# Questions put to a binder of the PilN domain-containing protein

The target is a PilN domain-containing protein from Metabacillus, with this sequence: MQWSEEYPVDFVPLLNELTKQLPEKGYFYQMDYLDSSSLELIVQFESSSETAYYLKRLKESNLLEEVKLLTVETVPIDVAKEDSVPRYLAGYKLLIDRAALKAFGEEDSEE

The starting binder has this sequence: QSAREANANNKRAMREGPEELRRAFERAGSEAEARRAIERVAEEFGLERSEELYKIFVKNLLNIFRALYLQ

Folding the sequences together gives this model.
Amino acid sequence: MQWSEEYPVDFVPLLNELTKQLPEKGYFYQMDYLDSSSLELIVQFESSSETAYYLKRLKESNLLEEVKLLTVETVPIDVAKEDSVPRYLAGYKLLIDRAALKAFGEEDSEE
Amino acid sequence: QSAREANANNKRAMREGPEELRRAFERAGSEAEARRAIERVAEEFGLERSEELYKIFVKNLLNIFRALYLQ
């Protein structure tokens, strides 16, 4: 199998970082790799301030070269559900720093 | 009620499952093998209690496998 010899991104530390920054009630609605260095996320939040806070936290990460918040959409309150609360779907585009990610995994495993 | 529990299970699966999946993905000879490993992890963390979150978890991890291990 030759695909593994082209040094795939170690997604474990990447997913750990992305998940660590999620608020308690947030979750990944969709995750798509656009290519080996670009990841598109759609994340569900229960407040609009969380979308900006998540962006800030991701921009502070050493594992990501660039982070863009592309869209924020409010999910309308479902009038058929009495206790429905507003939800937000935020779309982010991440440019992964592959060298930093590789170096992070090697340092963590040696310690 | 069950939605809060399912979300907590989902976050735990996303925090703890990837290490187990890394080994499975490296050994997988096909997408079908990778999918079975993802489903086993999803069940390990109780995600089958929410059909929606189960499907989202499997879809997201399969997308990762295809992008990183099939290219």

Every structure and outcome below is computed, not measured; the binding effects are plausible, but they remain predictions.

## 1. M14V/L68Y

The starting design is the first parent. What happens if binder Met14, in helix 1, becomes valine while Leu68, near the end of helix 3, becomes tyrosine? The double mutant is predicted to impair binding badly, and the parent stays. In the parent, Met14 packs against the target's Leu15 and Phe28, and Leu68 against its Val9, Phe11 and Tyr33. For the mutant, the model settles on no reliable pose, so there are no new contacts to read. Valine is shorter than methionine and tyrosine bulkier than leucine, so a poorer fit at either site is a possible reason, but the pair cannot say which.

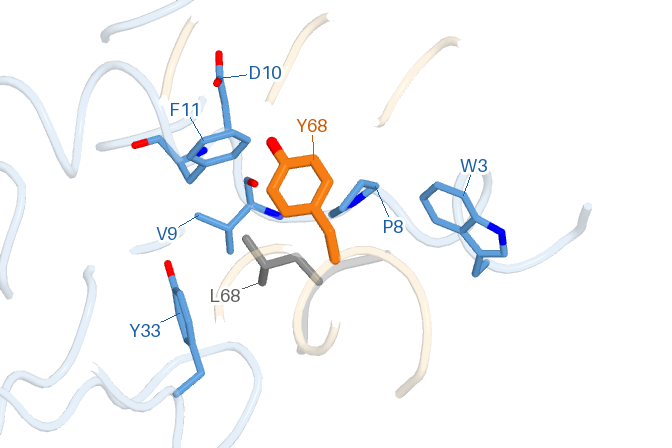
Close-up of L68Y laid onto the parent's pose, with the old side chain gray, the new one orange and target residues, including Val9, Phe11 and Tyr33, blue. In every panel, a dashed line is a polar contact in that particular model; the text goes by what most predictions agree on, which may be fewer bonds.

## 2. I64L/Y69P

Can leucine stand in for binder Ile64, and proline for Tyr69, both in helix 3? This mutant is expected to hurt binding severely, so the parent is kept. Ile64 sits against the target's Phe11, Leu15 and Tyr33. Tyr69 packs on Phe11 and makes a hydrogen bond to Trp3 through its own backbone. Again no trustworthy pose emerges. Proline fits poorly within helices, which may contribute, though the two mutations are not separated here.

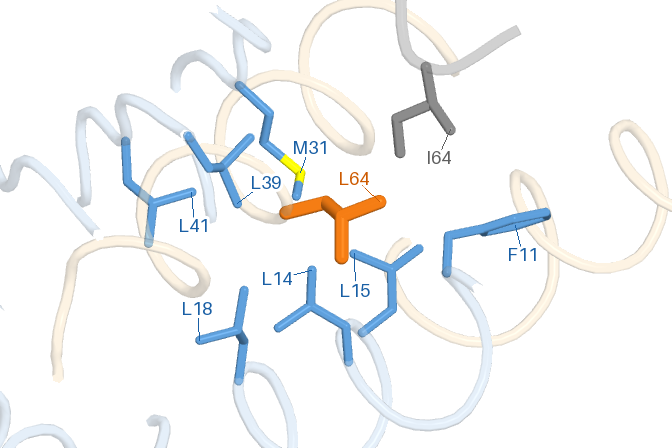
Close-up of I64L laid onto the parent's pose, with target residues including Phe11, Leu15 and Met31.

## 3. M14Y/Y69M

Suppose Met14 becomes tyrosine instead, and Tyr69 becomes methionine. Does the exchange pay? It makes next to no difference in silico, and the parent is retained. Tyr14 gives up the target's Leu15, keeps Phe28 and gains Thr19 and Met31. Met69 loses both the Phe11 packing and the backbone hydrogen bond to Trp3, leaving only a glancing contact with Met1. Elsewhere, binder Lys11 gains a hydrogen bond to the backbone of Glu24, while Leu68 loses Tyr33. Gains and losses may roughly cancel.

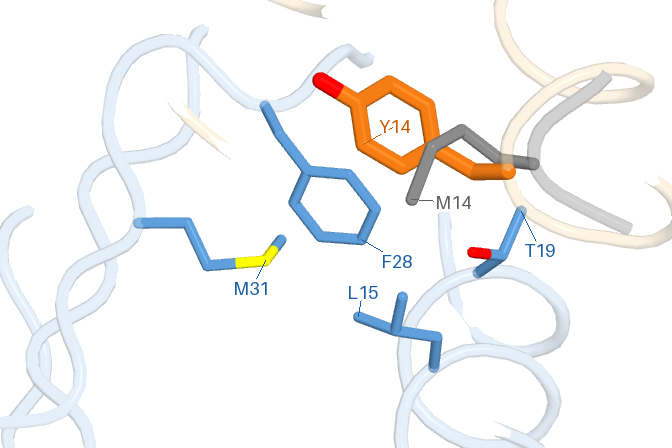
Close-up of M14Y, with the target's Leu15, Thr19, Phe28 and Met31.

## 4. A32E/I64A

What does a shorter side chain do at position 64, when Ala32 in helix 2 also becomes glutamate? The mutant underperforms its parent in silico, and is not carried forward. Position 32 has no steady target contact before or after. At 64, alanine still reaches the target's Phe11 and Tyr33 but loses Leu15. The smaller side chain probably covers less of this greasy patch, although the test does not isolate I64A from its partner.

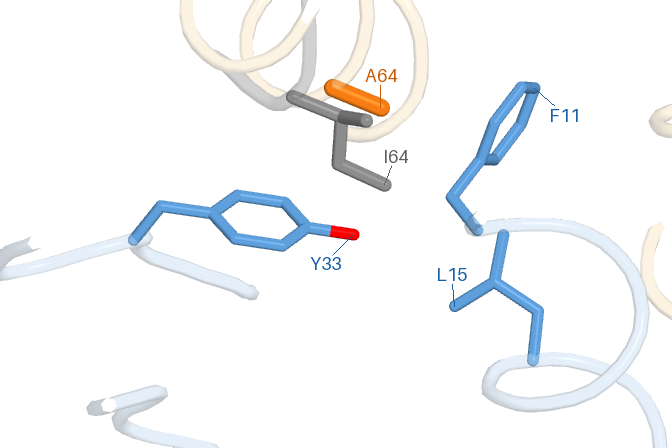
Close-up of I64A, with the target's Phe11, Leu15 and Tyr33.

## 5. N10F/R22Q

Now helix 1 takes two mutations: Asn10 to phenylalanine and Arg22 to glutamine. Is an added aromatic worth a lost charge? The pair is predicted to impair binding by a wide margin, so the parent remains. Asn10 had only grazed the target's Tyr27; Phe10 packs on both Tyr27 and Phe28. Arg22 had formed a salt bridge with Asp10, where Gln22 manages a hydrogen bond, still packing on Phe11 and Val12. Nearby, Lys11 gains a hydrogen bond to the backbone of Leu22, but Asn7 loses its bond to the backbone of Glu24 and Met14 loses Leu15. Neutral glutamine cannot answer Asp10's negative charge, which may be part of the cost.

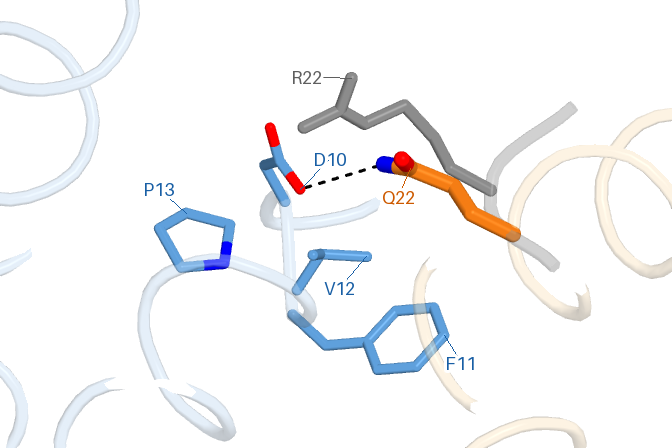
Close-up of R22Q, with the target's Asp10, Phe11, Val12 and Pro13.

## 6. N60M/I64L

Would a greasier helix 3 serve better, with methionine at 60 and leucine at 64? No: binding is expected to weaken, and the parent holds its place. Asn60 packs on the target's Gln30 and Met31 and hydrogen-bonds to the backbone of Met31. Met60 keeps the packing and adds Phe28, but the hydrogen bond goes. Leu64 trades Phe11 for Met31 while holding Leu15 and Tyr33. Elsewhere, a hydrogen bond to the backbone of Glu24 passes from Asn7 to Lys11. The lost polar contact at 60 may matter, but the change at 64 could too.

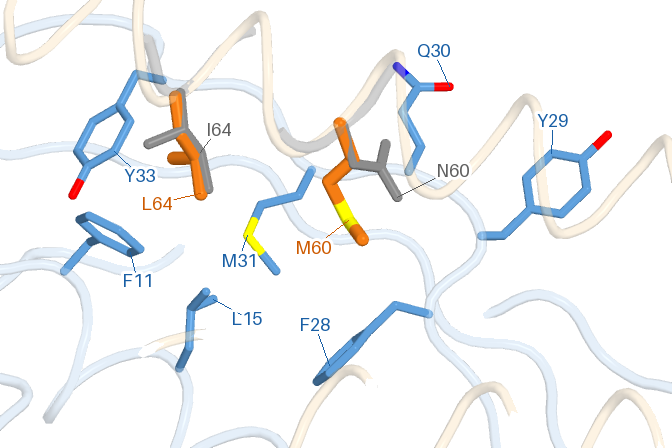
Close-up of N60M/I64L, with target residues including Phe11, Phe28 and Met31.

## 7. F25K/G29A

How would lysine fare in place of Phe25, in helix 1, with Gly29 in the following loop turned to alanine? This mutant falls far below the parent in silico and is set aside. Phe25 packs on the target's Phe11, whereas Gly29 has no steady contact. No dependable pose is found for the mutant. Placing a charge where an aromatic met another aromatic is a likely problem, though the loop mutation may share the blame.

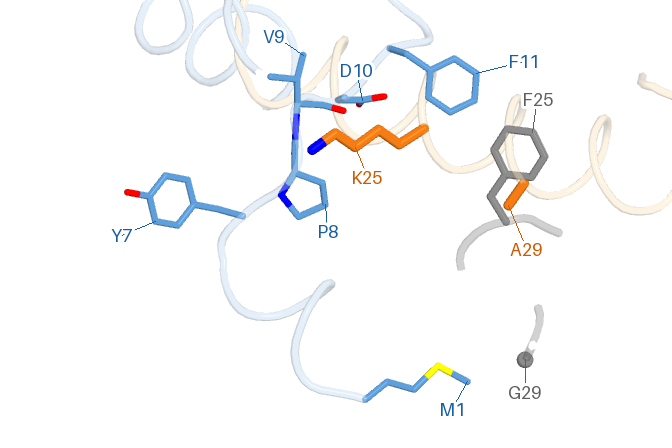
Close-up of F25K/G29A laid onto the parent's pose, with target residues including Val9, Asp10 and Phe11.

## 8. N7F/N10Y

What if two asparagines of helix 1, Asn7 and Asn10, become phenylalanine and tyrosine? The mutant is predicted to improve binding, and it becomes the new parent. Asn7's hydrogen bond to the backbone of Glu24 disappears, but Phe7 packs on the target's Lys25 and Tyr27. Tyr10 packs on Tyr27, which Asn10 had only grazed, and hydrogen-bonds to the backbone of Phe28. Lys11 gains a bond to the backbone of Leu22, Ile56 gains Tyr27, and Asn60 gains a bond to the backbone of Phe28; Asn63 loses its bond to the backbone of Met31. Larger aromatic side chains probably suit the surface around Tyr27, but the two mutations share the credit.

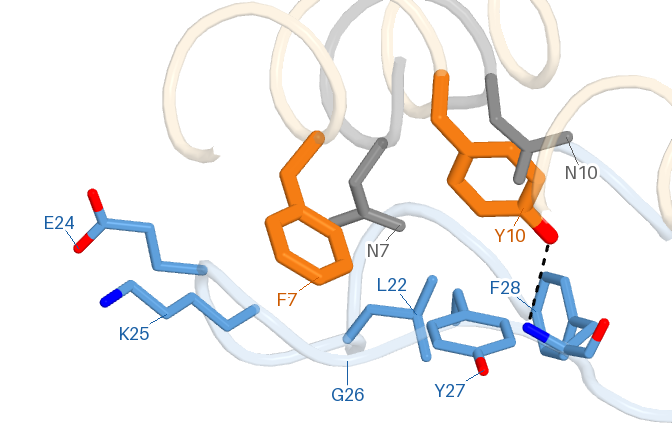
Close-up of N7F/N10Y, with target residues including Lys25, Tyr27 and Phe28.

## 9. R15M/K59R

Next, Arg15 in helix 1 becomes methionine and Lys59 in helix 3 becomes arginine. Is one charge worth losing and the other worth reshaping? Together they outperform the parent in silico and are carried forward. Arg15 had made only light contact with the target's Asn16 and Thr19; Met15 packs on both and on Lys20. Lys59 had brushed Tyr29, whereas Arg59 hydrogen-bonds to that residue's backbone. Lys11 also gains packing on Thr19. An uncharged side chain may be more at ease beside Lys20, but neither mutation is tested alone.

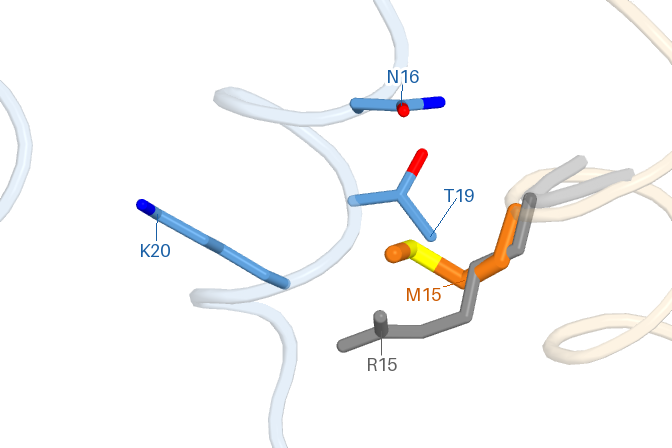
Close-up of R15M, with the target's Asn16, Thr19 and Lys20.

## 10. R22I/L68F

Can isoleucine replace Arg22 if phenylalanine also replaces Leu68? The combination is expected to hurt binding, leaving the parent unchanged. Ile22 packs on the target's Phe11 and Val12, but the salt bridge with Asp10 is gone. Phe68 keeps Tyr33 and loses Phe11. Pro18 also loses Val12, and Asn63 its hydrogen bond to Asp32. As with glutamine earlier, Asp10 is left without a positive partner, a plausible though unisolated reason.

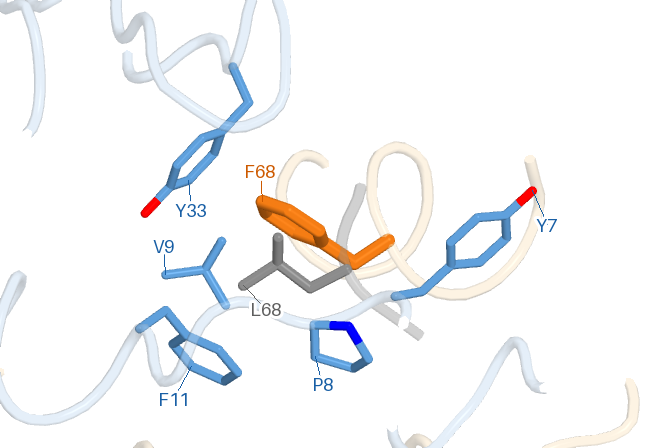
Close-up of L68F, with target residues including Val9, Phe11 and Tyr33.

## 11. L68K/Y69I

What about the end of helix 3, with lysine at 68 and isoleucine at 69? The mutant is predicted to impair binding, and the parent survives. Leu68 had packed on the target's Phe11 and Tyr33; Lys68 just grazes Tyr7. Tyr69 had packed on Phe11, and Ile69 finds no steady contact. The whole pose shifts as well. A charged lysine is probably a poor match for the greasy surface that leucine covered, but the shift blurs any verdict on either residue.

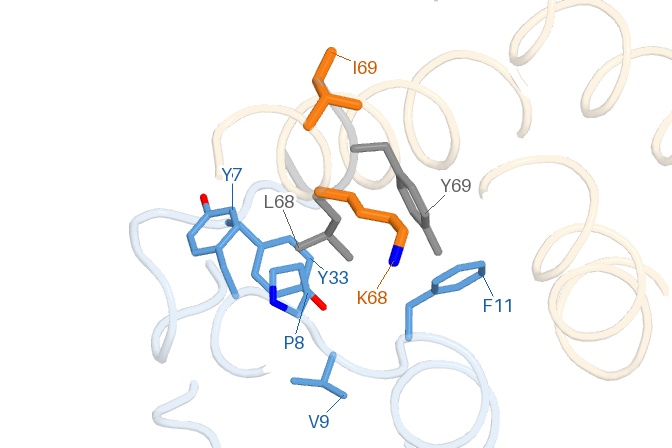
Close-up of L68K/Y69I, with target residues including Tyr7, Phe11 and Tyr33.

## 12. M15Y/L53N

If methionine works at 15, might tyrosine work too, with Leu53 in helix 3 changed to asparagine? Binding is predicted to suffer heavily, so the parent stays. Yet Tyr15 packs on the same target residues as Met15: Asn16, Thr19 and Lys20. Asn53 still packs on Tyr27 and adds a hydrogen bond to it. Around them, Tyr10 gains Phe28 and Lys11 a bond to the backbone of Pro23, while Lys11 loses Thr19, Met14 loses Leu15 and Glu52 loses its hydrogen bond to Tyr27. These mixed contacts do not account for so large a drop.

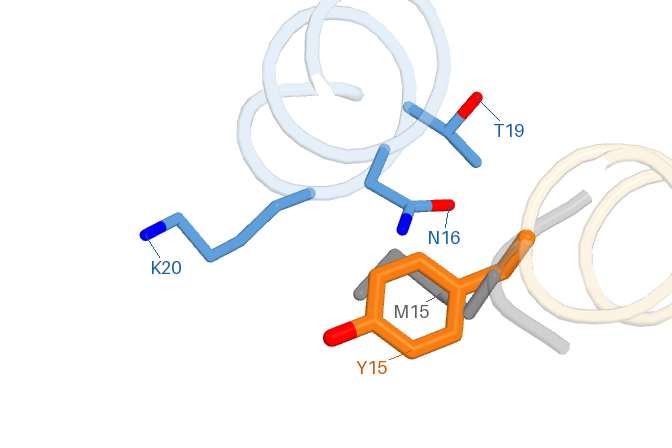
Close-up of M15Y, with the target's Asn16, Thr19 and Lys20.

## 13. P18Y/N60V

Could Pro18 in helix 1 give way to tyrosine, and Asn60 to valine? In silico this mutant does far worse than the parent, which is retained. Tyr18 loses the target's Phe11, keeps Val12 and Leu15, and adds packing on Asn16 and a hydrogen bond to Thr19. Val60 keeps only Met31, losing Gln30 and the hydrogen bonds to the backbones of Phe28 and Met31. Ile64 gains Met31; Met14 loses Leu15. Valine's side chain cannot form hydrogen bonds, which may explain part of the loss.

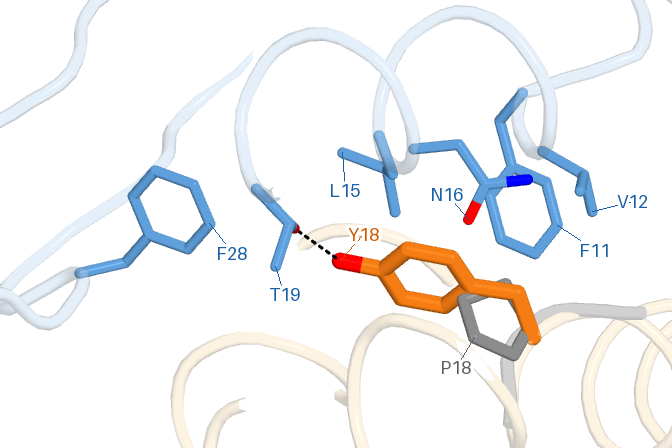
Close-up of P18Y, with target residues including Val12, Leu15 and Thr19.

## 14. F7M/K11R

Does Phe7 have to be aromatic, and does Lys11 have to be lysine? Changing them to methionine and arginine leaves predicted binding essentially level, and the parent is not replaced. Met7 packs on the target's Lys25 and Tyr27, just as Phe7 did. Arg11 hydrogen-bonds to the backbones of Thr19, Leu22 and Pro23 and packs on Leu22, though it no longer packs on Thr19. Meanwhile Arg4 loses its salt bridge with Glu24. Both replacements preserve the general character of the originals, which may be why little changes.

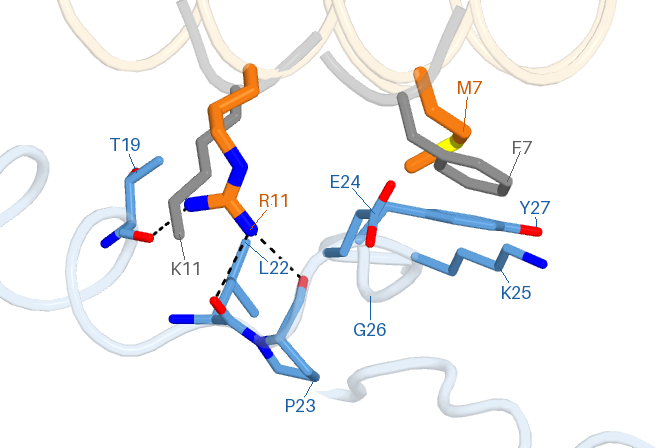
Close-up of F7M/K11R, with target residues including Leu22, Lys25 and Tyr27.

## 15. E26R/I56A

What follows when Glu26 in helix 1 becomes arginine and Ile56 in helix 3 shrinks to alanine? The mutant is expected to help binding, and it becomes the parent. Position 26 has no steady target contact either way. Ala56 keeps the target's Tyr27 but gives up Tyr29, while neighboring Glu52 gains packing on Tyr27. The contacts alone do not explain the improvement, nor do they show which mutation is responsible.

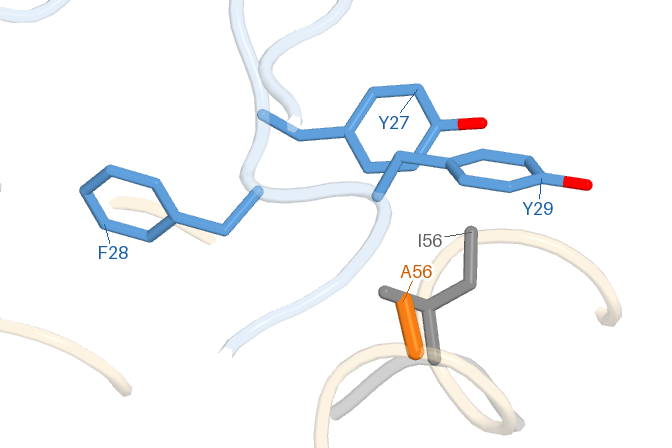
Close-up of I56A, with the target's Tyr27, Phe28 and Tyr29.

## 16. R59E/I64E

How does helix 3 take two glutamates, at positions 59 and 64? The predicted damage to binding is large, and the parent is kept. Arg59 had hydrogen-bonded to Gln30 and to the backbone of Tyr29; Glu59 has no steady contact. Ile64 had packed on the target's Phe11 and Leu15, while Glu64 merely skims Val12 and Tyr33. The pose shifts, and Arg4, Lys11 and Met15 lose packing on Glu24, Lys20 and Asn16 respectively. A negative charge in a greasy patch is a likely fault at 64, but the pair cannot apportion the harm.

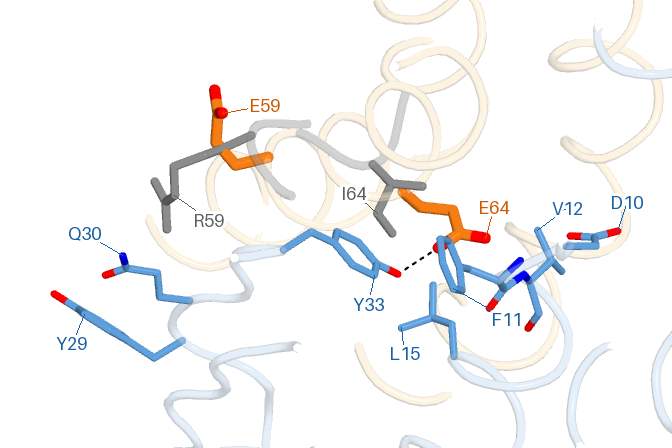
Close-up of R59E/I64E, with target residues including Phe11, Leu15 and Gln30.

## 17. P18S/L68Q

Finally, can two greasy contacts turn polar, Pro18 to serine and Leu68 to glutamine? The mutant matches its parent in silico, with no clear gain or loss, so the parent stands. Ser18 makes only light contact with the target's Phe11, Val12, Leu15 and Asn16. Gln68 loses Phe11 but packs on Tyr33, hydrogen-bonds to it, and also bonds to the backbone of Val9. Elsewhere, Phe7 gains Gly26, and Lys11 gains Leu22 and a bond to the backbone of Pro23 while losing Lys20. New polar contacts may offset the lost packing.

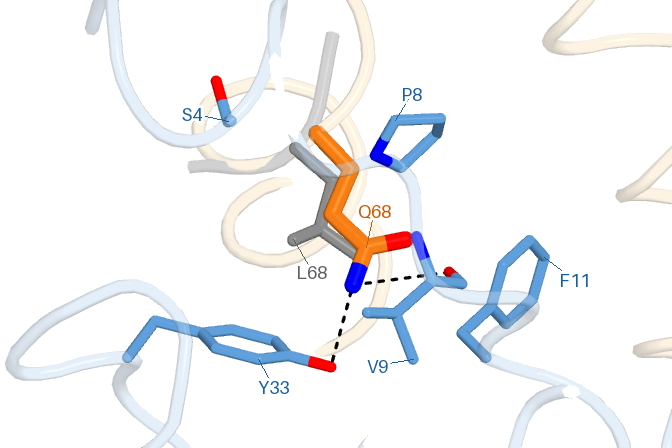
Close-up of L68Q, with target residues including Val9, Phe11 and Tyr33.

The best design is therefore the parent from mutant 15, carrying N7F, N10Y, R15M, E26R, I56A and K59R. It is predicted to bind far better than the starting design, and its sequence is: QSAREAFANYKRAMMEGPEELRRAFRRAGSEAEARRAIERVAEEFGLERSEELYKAFVRNLLNIFRALYLQ

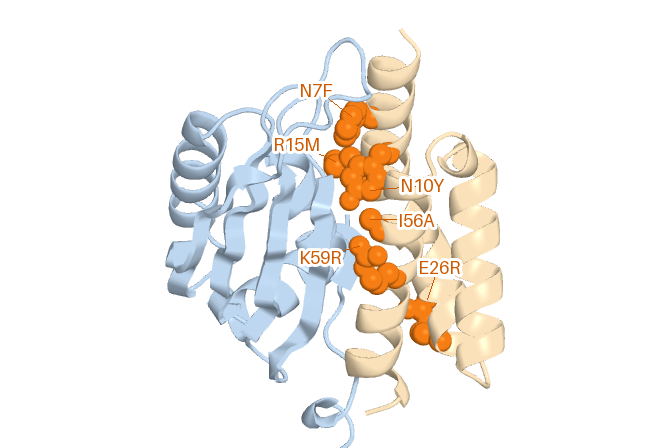
The whole final complex, with the target pale blue, the binder pale orange and the side chains that differ from the start shown as orange spheres.

## What this target wants from a binder

The predictions favor a helix 1 that lays broad side chains along the target. Phenylalanine or methionine serves at 7, tyrosine at 10 and methionine at 15, though tyrosine at 15 appears in a much weaker pair. Position 11 favors a long, positively charged residue, lysine or arginine.

Arg22 looks worth keeping for its salt bridge with the target's Asp10: both pairs that replace it are predicted to do worse. Phe25, facing the target's Phe11, is best left aromatic on present evidence.

In helix 3, Ile64 is the choice to preserve against Phe11 and Leu15. Leucine, alanine and glutamate all appear in weaker mutants, although always with a partner. Asn60 seems to earn its place through hydrogen bonds to the target's backbone, which methionine and valine both lose. Arginine is favored at 59, glutamate is not, and alanine is acceptable at 56.

Some positions look more forgiving. Met14 can become tyrosine, Pro18 serine, Leu68 glutamine and Tyr69 methionine, at least in the pairs tried. What to avoid, with the same caution about pairs, is charge against the greasy surface around Phe11, and proline near the end of helix 3. Counting contacts is not enough either: some mutants keep or gain them and are still predicted to bind worse.